User: How does this 66-residue minibinder sit on its target, a hydrogenase from Candidatus Thermoplasmatota, possibly just one domain of it?

Target: MDLNQLLEELKRVSGGEGFVQDQEMSKTSRRRRVWVTADRRNFRSVILKLVEMYTYPQLSFIVAQDLGDRLQLIYSFEVNSGKPLEAVEVSVKVDIPKDDPRIATITDMFPGAEVYEREAQEMIGVDVVGLPDKRRLLIPEDFPEGVFPLRLDEKGIPPELWKKKSPHPLEGDGNE

Starting binder: MTEELLKIVEEMYKKVEDKEVKDTVNNIFEQIKELEKKLGKDSFEKIKFRILLYAFRLLKVYLDKN

This is the structural model for those sequences.
Amino acid sequence: MDLNQLLEELKRVSGGEGFVQDQEMSKTSRRRRVWVTADRRNFRSVILKLVEMYTYPQLSFIVAQDLGDRLQLIYSFEVNSGKPLEAVEVSVKVDIPKDDPRIATITDMFPGAEVYEREAQEMIGVDVVGLPDKRRLLIPEDFPEGVFPLRLDEKGIPPELWKKKSPHPLEGDGNE
Amino acid sequence: MTEELLKIVEEMYKKVEDKEVKDTVNNIFEQIKELEKKLGKDSFEKIKFRILLYAFRLLKVYLDKN
């Protein structure tokens, strides 16, 4: 399938925007990537379309980021993995509101997504609906509850938490 | 291990072109500095590694690697 045909199919399902990156980076390396955006109510349909179109799509990872006015999740997949010069990365971007940061799990399609989804919950404060185990996986037990280290708002690292800082003389007493 | 990952993330940051991603990664670096100030050393080192790994994956999405 041509990358533009893939993009158009994914856009039809998502109702969103997208673009193709298909360029030779070196004699042995080619950037083959499709980006598509989806509403959080439609993004599962886009991912399901990949599962329908390809025999063994692979989830590479899930990351979430705080863009200031909203949160964004990026689901990255590789399709045609057994064909090195035909392998394509597909990245699905989903914006979610910071005051209602819910998104459905994809563990029904990709069981390996659980670790990435739990990580997104811990780091950014996304609420992945349908995850059976929401316990913190990565953050130390003494880290404050309800604080998300990669958030850029009041749910991130608040000033009142400075008391937990070790008095470390090599830091240069507040000159930072 | 954490310092090696930091070097990799910094190298990738220099190569990525997308402004929004670069701004996000800069914010991540600032959050690491703030976390160092508020956490005990052991807890900070654990979370620092995880945050850098997160930054690595984010940069990887925007940067083709040979």

Expert: The structures and binding effects here are all computed, not measured, and may be mistaken. The binder's third helix makes most of the contacts, running from the target's loop residues L138 and P140, past helical E119 and M123, to a sheet bearing F61 and W35. Its second helix adds contacts around target P149 and I157. This design is the first reference, and each step modifies whichever design is the reference then.

User: What does E20D/R50L do?

Expert: The ranking is about the same, so the reference stays. Binder position 20 has no steady contact either way. In the third helix, R50 touches target L138, and leucine adds nonpolar M123 and I139. However, the pose shifts and some second-helix contacts disappear, perhaps cancelling that gain.

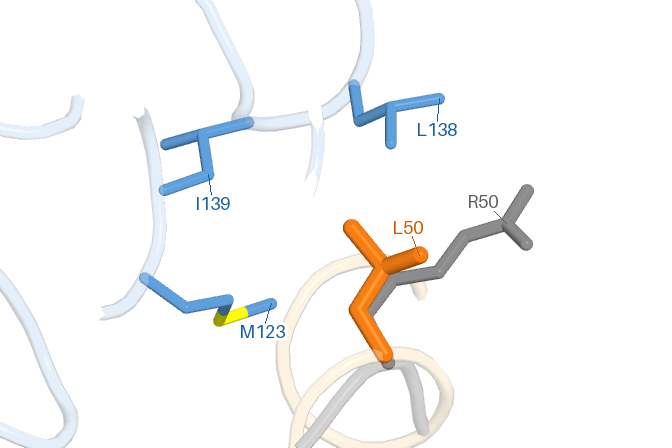
R50L beside target M123, L138 and I139, with the old side chain gray, the new one orange and target residues blue. In every panel, a dashed line is a polar contact in that particular model; the text goes by what most predictions agree on, which may be fewer bonds.

User: And R57G/Y62R?

Expert: It ranks worse, with no reliable placement on the target. The replacements remove R57's salt bridge to target E119 and Y62's ring against target W35, and glycine tends to loosen a helix. Any of these could matter.

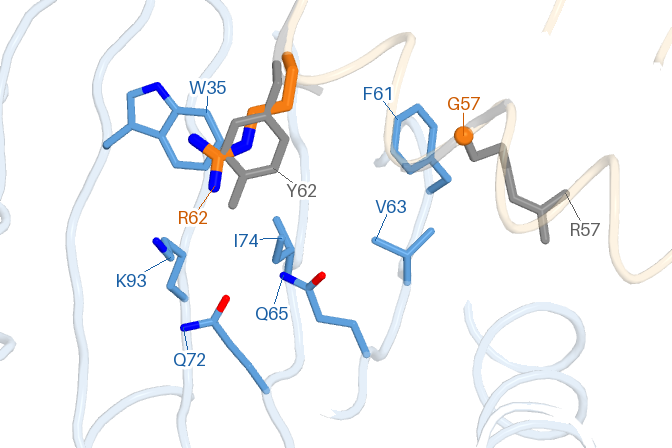
R57G/Y62R overlaid on the earlier pose, near target W35, F61 and K93.

User: How about K38R/V61K?

Expert: The standing hardly changes. In the second helix, arginine keeps target W162 but exchanges I157 for a backbone hydrogen bond with target K163. Near the third helix's end, lysine keeps valine's contact with target F61 and adds a salt bridge to target E78. The pose shifts, with gains and losses elsewhere.

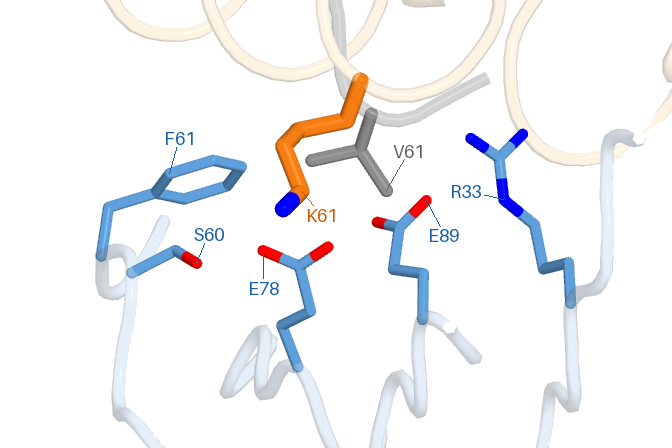
V61K near target R33, F61 and E78, with the old binder overlaid on the new pose.

User: What happens with I47R/Y62H?

Expert: This ranks worse, and the binder's position becomes uncertain. I47 lies against target P140, F143 and P149, a nonpolar patch that probably suits arginine poorly. Histidine also offers target W35 a smaller ring, so the cause is unresolved.

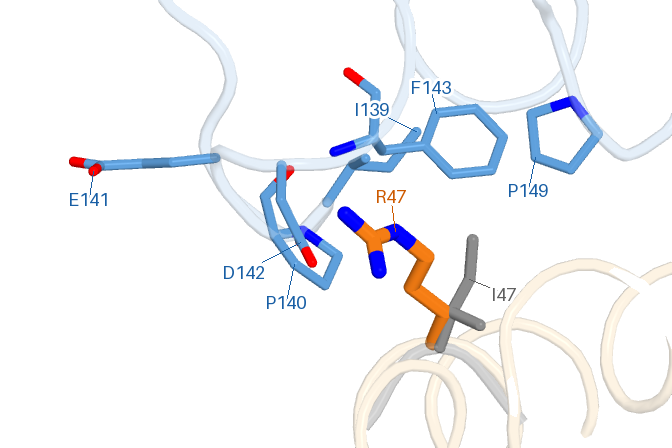
I47R overlaid on the earlier pose, beside target P140, F143 and P149.

User: And Y54Q/D64P?

Expert: The modelled interface improves greatly, making this the reference. Midway along the third helix, glutamine gives up tyrosine's packing with target V63 and M123, keeps L150 and the hydrogen bond to A64's backbone, and adds one to E119. A slimmer polar side chain may fit these partners better. In the binder's tail, proline only grazes aspartate's former partner, target R31. The pose shifts, bringing binder L58 onto target V63 and letting binder Y62 hydrogen-bond to target K93. Neither replacement can be credited alone.

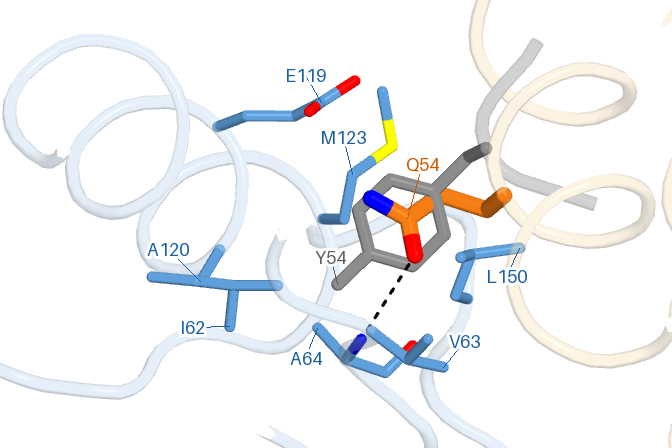
Y54Q among target A64, E119, M123 and L150.

User: What about L39Y/Y62L?

Expert: The modelled interface deteriorates. In the binder's loop, tyrosine loses L39's contact with target F143. Leucine at 62 still meets target W35 but has no hydroxyl for target K93. Both losses plausibly contribute.

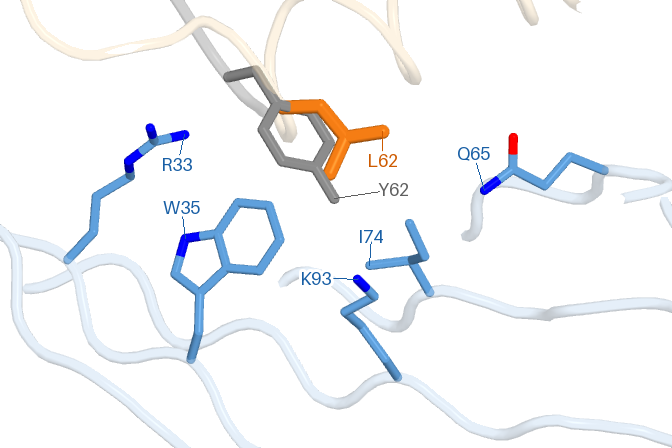
Y62L near target W35 and K93.

User: Next, V61L/N66K?

Expert: It ranks better and becomes the reference. Leucine keeps valine's contacts with target R33, W35 and F61 and also reaches I74, probably filling this nonpolar patch more fully. Terminal position 66 has no lasting contact before or after, though its contribution cannot be excluded.

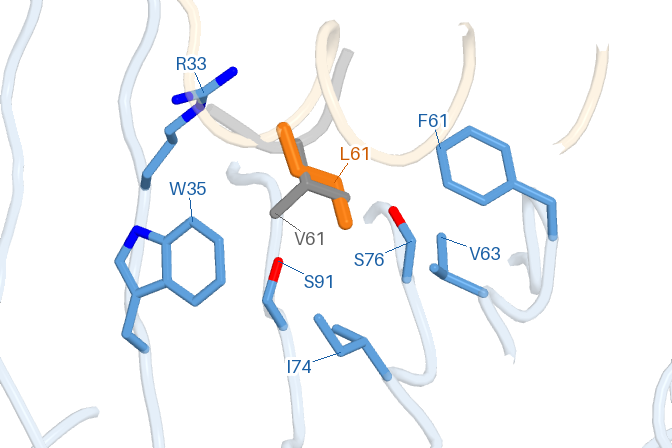
V61L beside target W35, F61 and I74.

User: How does Q31L/R57K fare?

Expert: Worse than the reference. In the second helix, Q31 hydrogen-bonds to the backbone of target R151, which leucine's side chain cannot do; it merely brushes target P149 and I157. Lysine at 57 retains the salt bridge to target E119 but loses Y116.

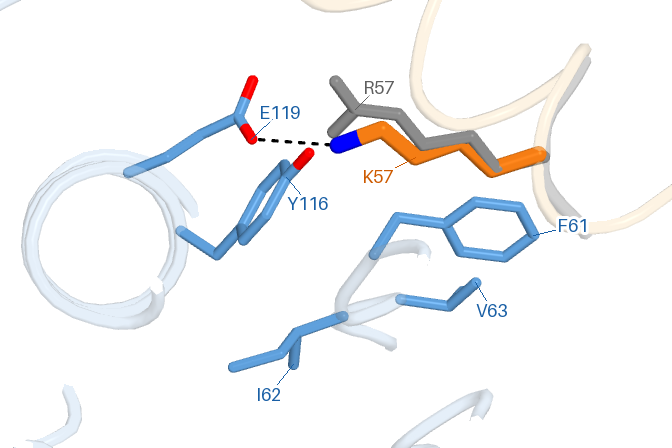
R57K near target F61, Y116 and E119.

User: And R57K/K65D?

Expert: The ranking holds roughly level, and the reference stays. Lysine again keeps target E119 and loses Y116. In the tail, aspartate trades a salt bridge with target E24 for one with target R33. Lysine thus looks tolerable at 57, which points to Q31L in the previous step, unless K65D is compensating here.

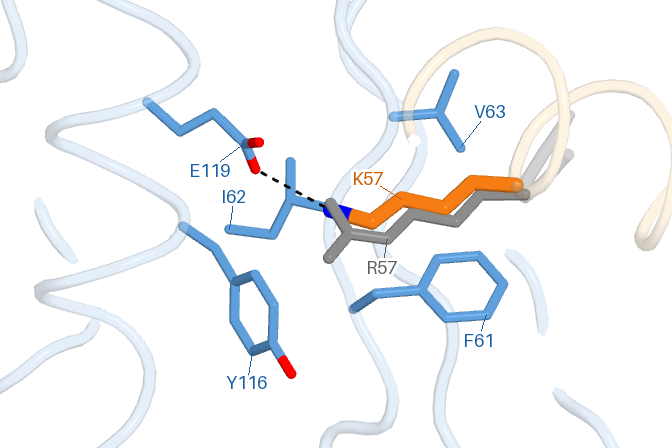
R57K with target F61, Y116 and E119.

User: What comes of Q31T/R57L?

Expert: The modelled interface deteriorates. Threonine, probably too short, loses the hydrogen bond to target R151. Leucine keeps target F61 but loses Y116 and, being uncharged, the E119 salt bridge. Either polar loss could be responsible.

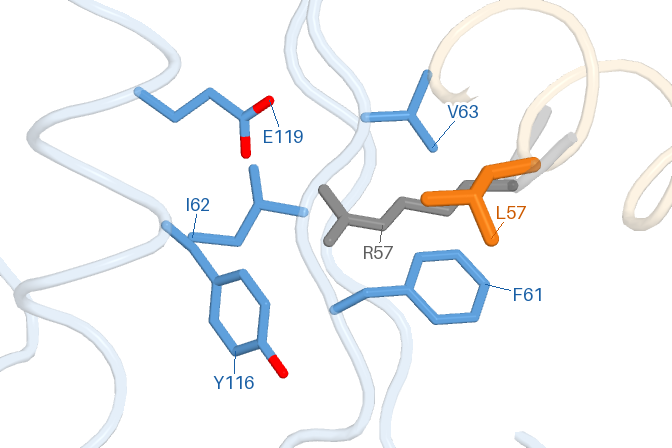
R57L beside target F61, Y116 and E119.

User: And L35F/Q54I?

Expert: That pair ranks worse. In the second helix, phenylalanine keeps target F143 and swaps I157 for P149. Isoleucine rests against target E119, M123 and L150 but forms neither of glutamine's hydrogen bonds, suggesting that packing is a poor substitute here.

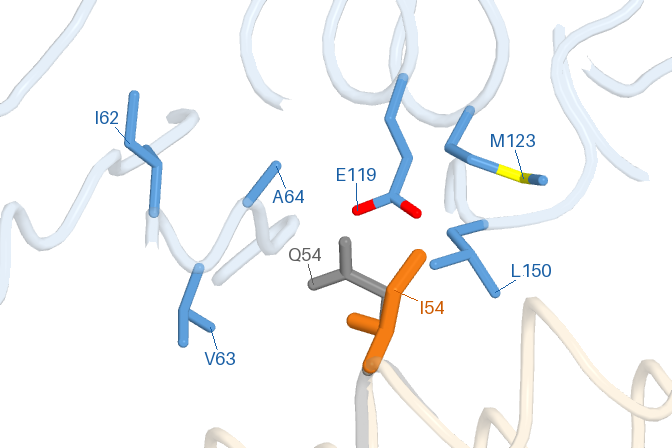
Q54I near target A64, E119, M123 and L150.

User: What about L58Y/Y62I?

Expert: The result ranks worse. Tyrosine at 58 meets the same target residues as leucine, V63 and Q65. Isoleucine at 62 scarcely reaches target W35 and loses the hydrogen bond to K93, making it the likelier cause.

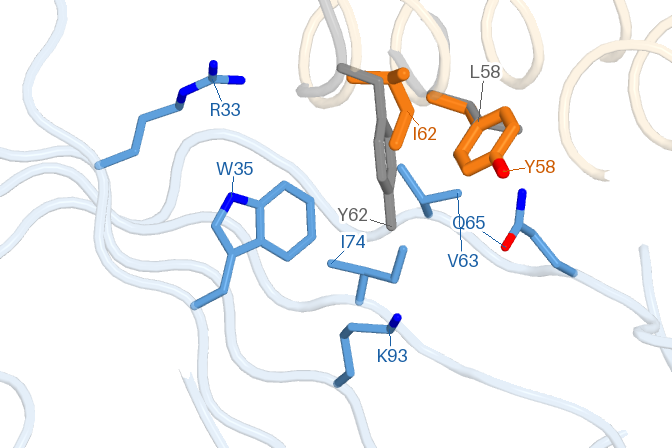
L58Y/Y62I beside target W35, V63, Q65 and K93.

User: And K37I/Y62E?

Expert: The modelled interface deteriorates sharply. Binder position 37 has no steady partner with either residue. Glutamate at 62 loses target W35 and K93 and only skims R31 and R33, so the nearby positive charges apparently do not make up for the ring. Binder Q54 also loses its hydrogen bond to target E119.

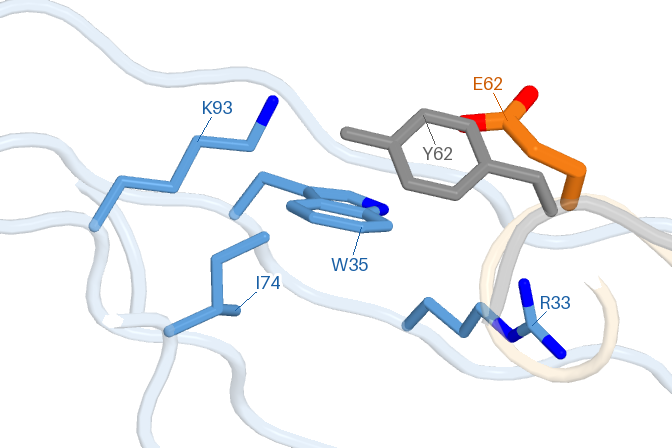
Y62E near target R33, W35 and K93.

User: How does Q54M/L61E do?

Expert: It ranks far worse. Methionine lies against target V63, A64, E119 and L150 without glutamine's hydrogen bonds. Glutamate keeps leucine's neighbours and gains a salt bridge to target R33 and hydrogen bonds to S76 and S91. Those gains may not repay the cost of enclosing a charge beside target W35 and I74, although Q54M could explain much of the drop.

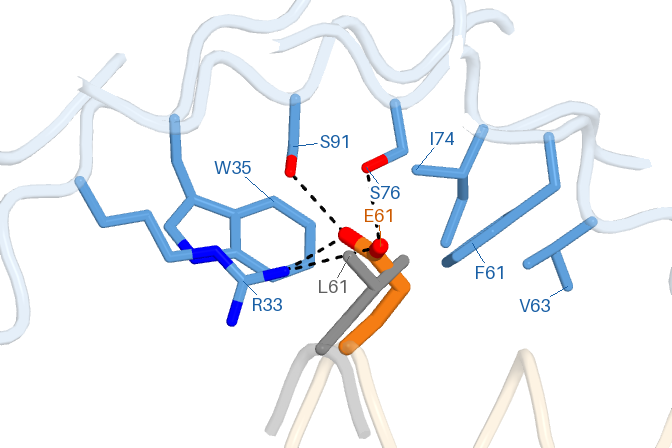
L61E among target R33, W35, I74, S76 and S91.

User: What does K38Y/I51M give?

Expert: The modelled interface improves, and this becomes the reference. K38 has only glancing contact with the target by now, whereas tyrosine settles against target L161 and K165, plausibly giving the second helix a broader foothold. Methionine at 51 keeps isoleucine's partners, target P149 and L150, so the contacts reveal little about its share.

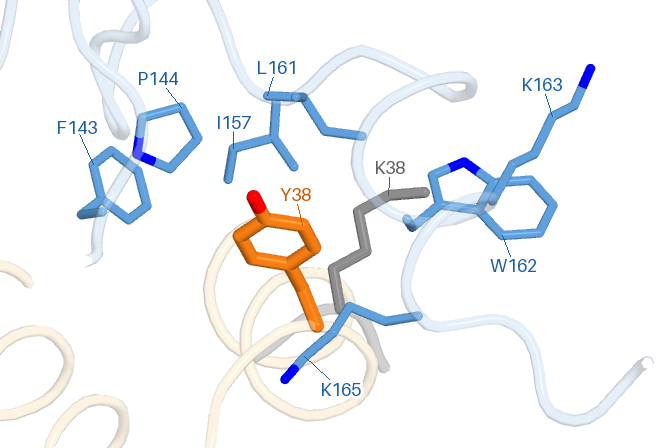
K38Y near target I157, L161 and K165.

User: And R50I/Y62W?

Expert: This ranks worse. Isoleucine keeps arginine's contacts with target M123 and L138 and adds E119, but has no charge to complement it. Tryptophan still meets target W35 yet loses the K93 hydrogen bond, hinting that an aromatic ring alone is insufficient.

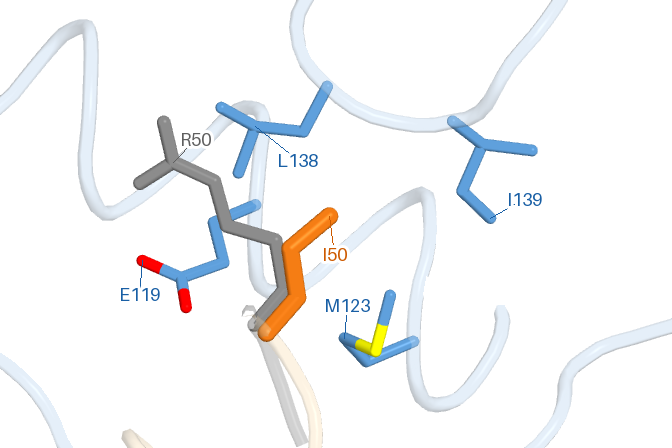
R50I beside target E119, M123 and L138.

User: Which design comes out best, and what does this target want?

Expert: The best carries K38Y/I51M/Y54Q/V61L/D64P/N66K. It ranks far better than the start, with a confidently predicted interface.

Final binder: MTEELLKIVEEMYKKVEDKEVKDTVNNIFEQIKELEKYLGKDSFEKIKFRMLLQAFRLLKLYLPKK

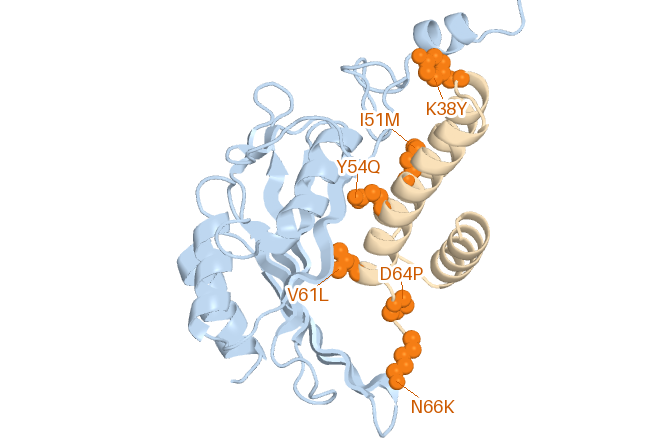
The final complex, with the target pale blue, the binder pale orange and side chains changed from the start as orange spheres.

Because replacements come in pairs, individual preferences are inferences. Along the binder's third helix, the predictions favor glutamine at 54 to hydrogen-bond with target A64's backbone, a positive charge at 57 for target E119, leucine at 61 against target W35, F61 and I74, and tyrosine at 62 to engage both target W35 and K93.

They also favor nonpolar side chains at binder 35, 39, 47 and 51, covering the patch around target F143, P149 and L150. In the second helix, glutamine at 31 reaches the target's backbone, and tyrosine at 38 covers target L161 and K165.

The changes to avoid are those that accompany worse rankings: replacing Y62, removing the charge at 57 or the hydrogen bonding at 31 and 54, and putting arginine at 47 or glutamate at 61.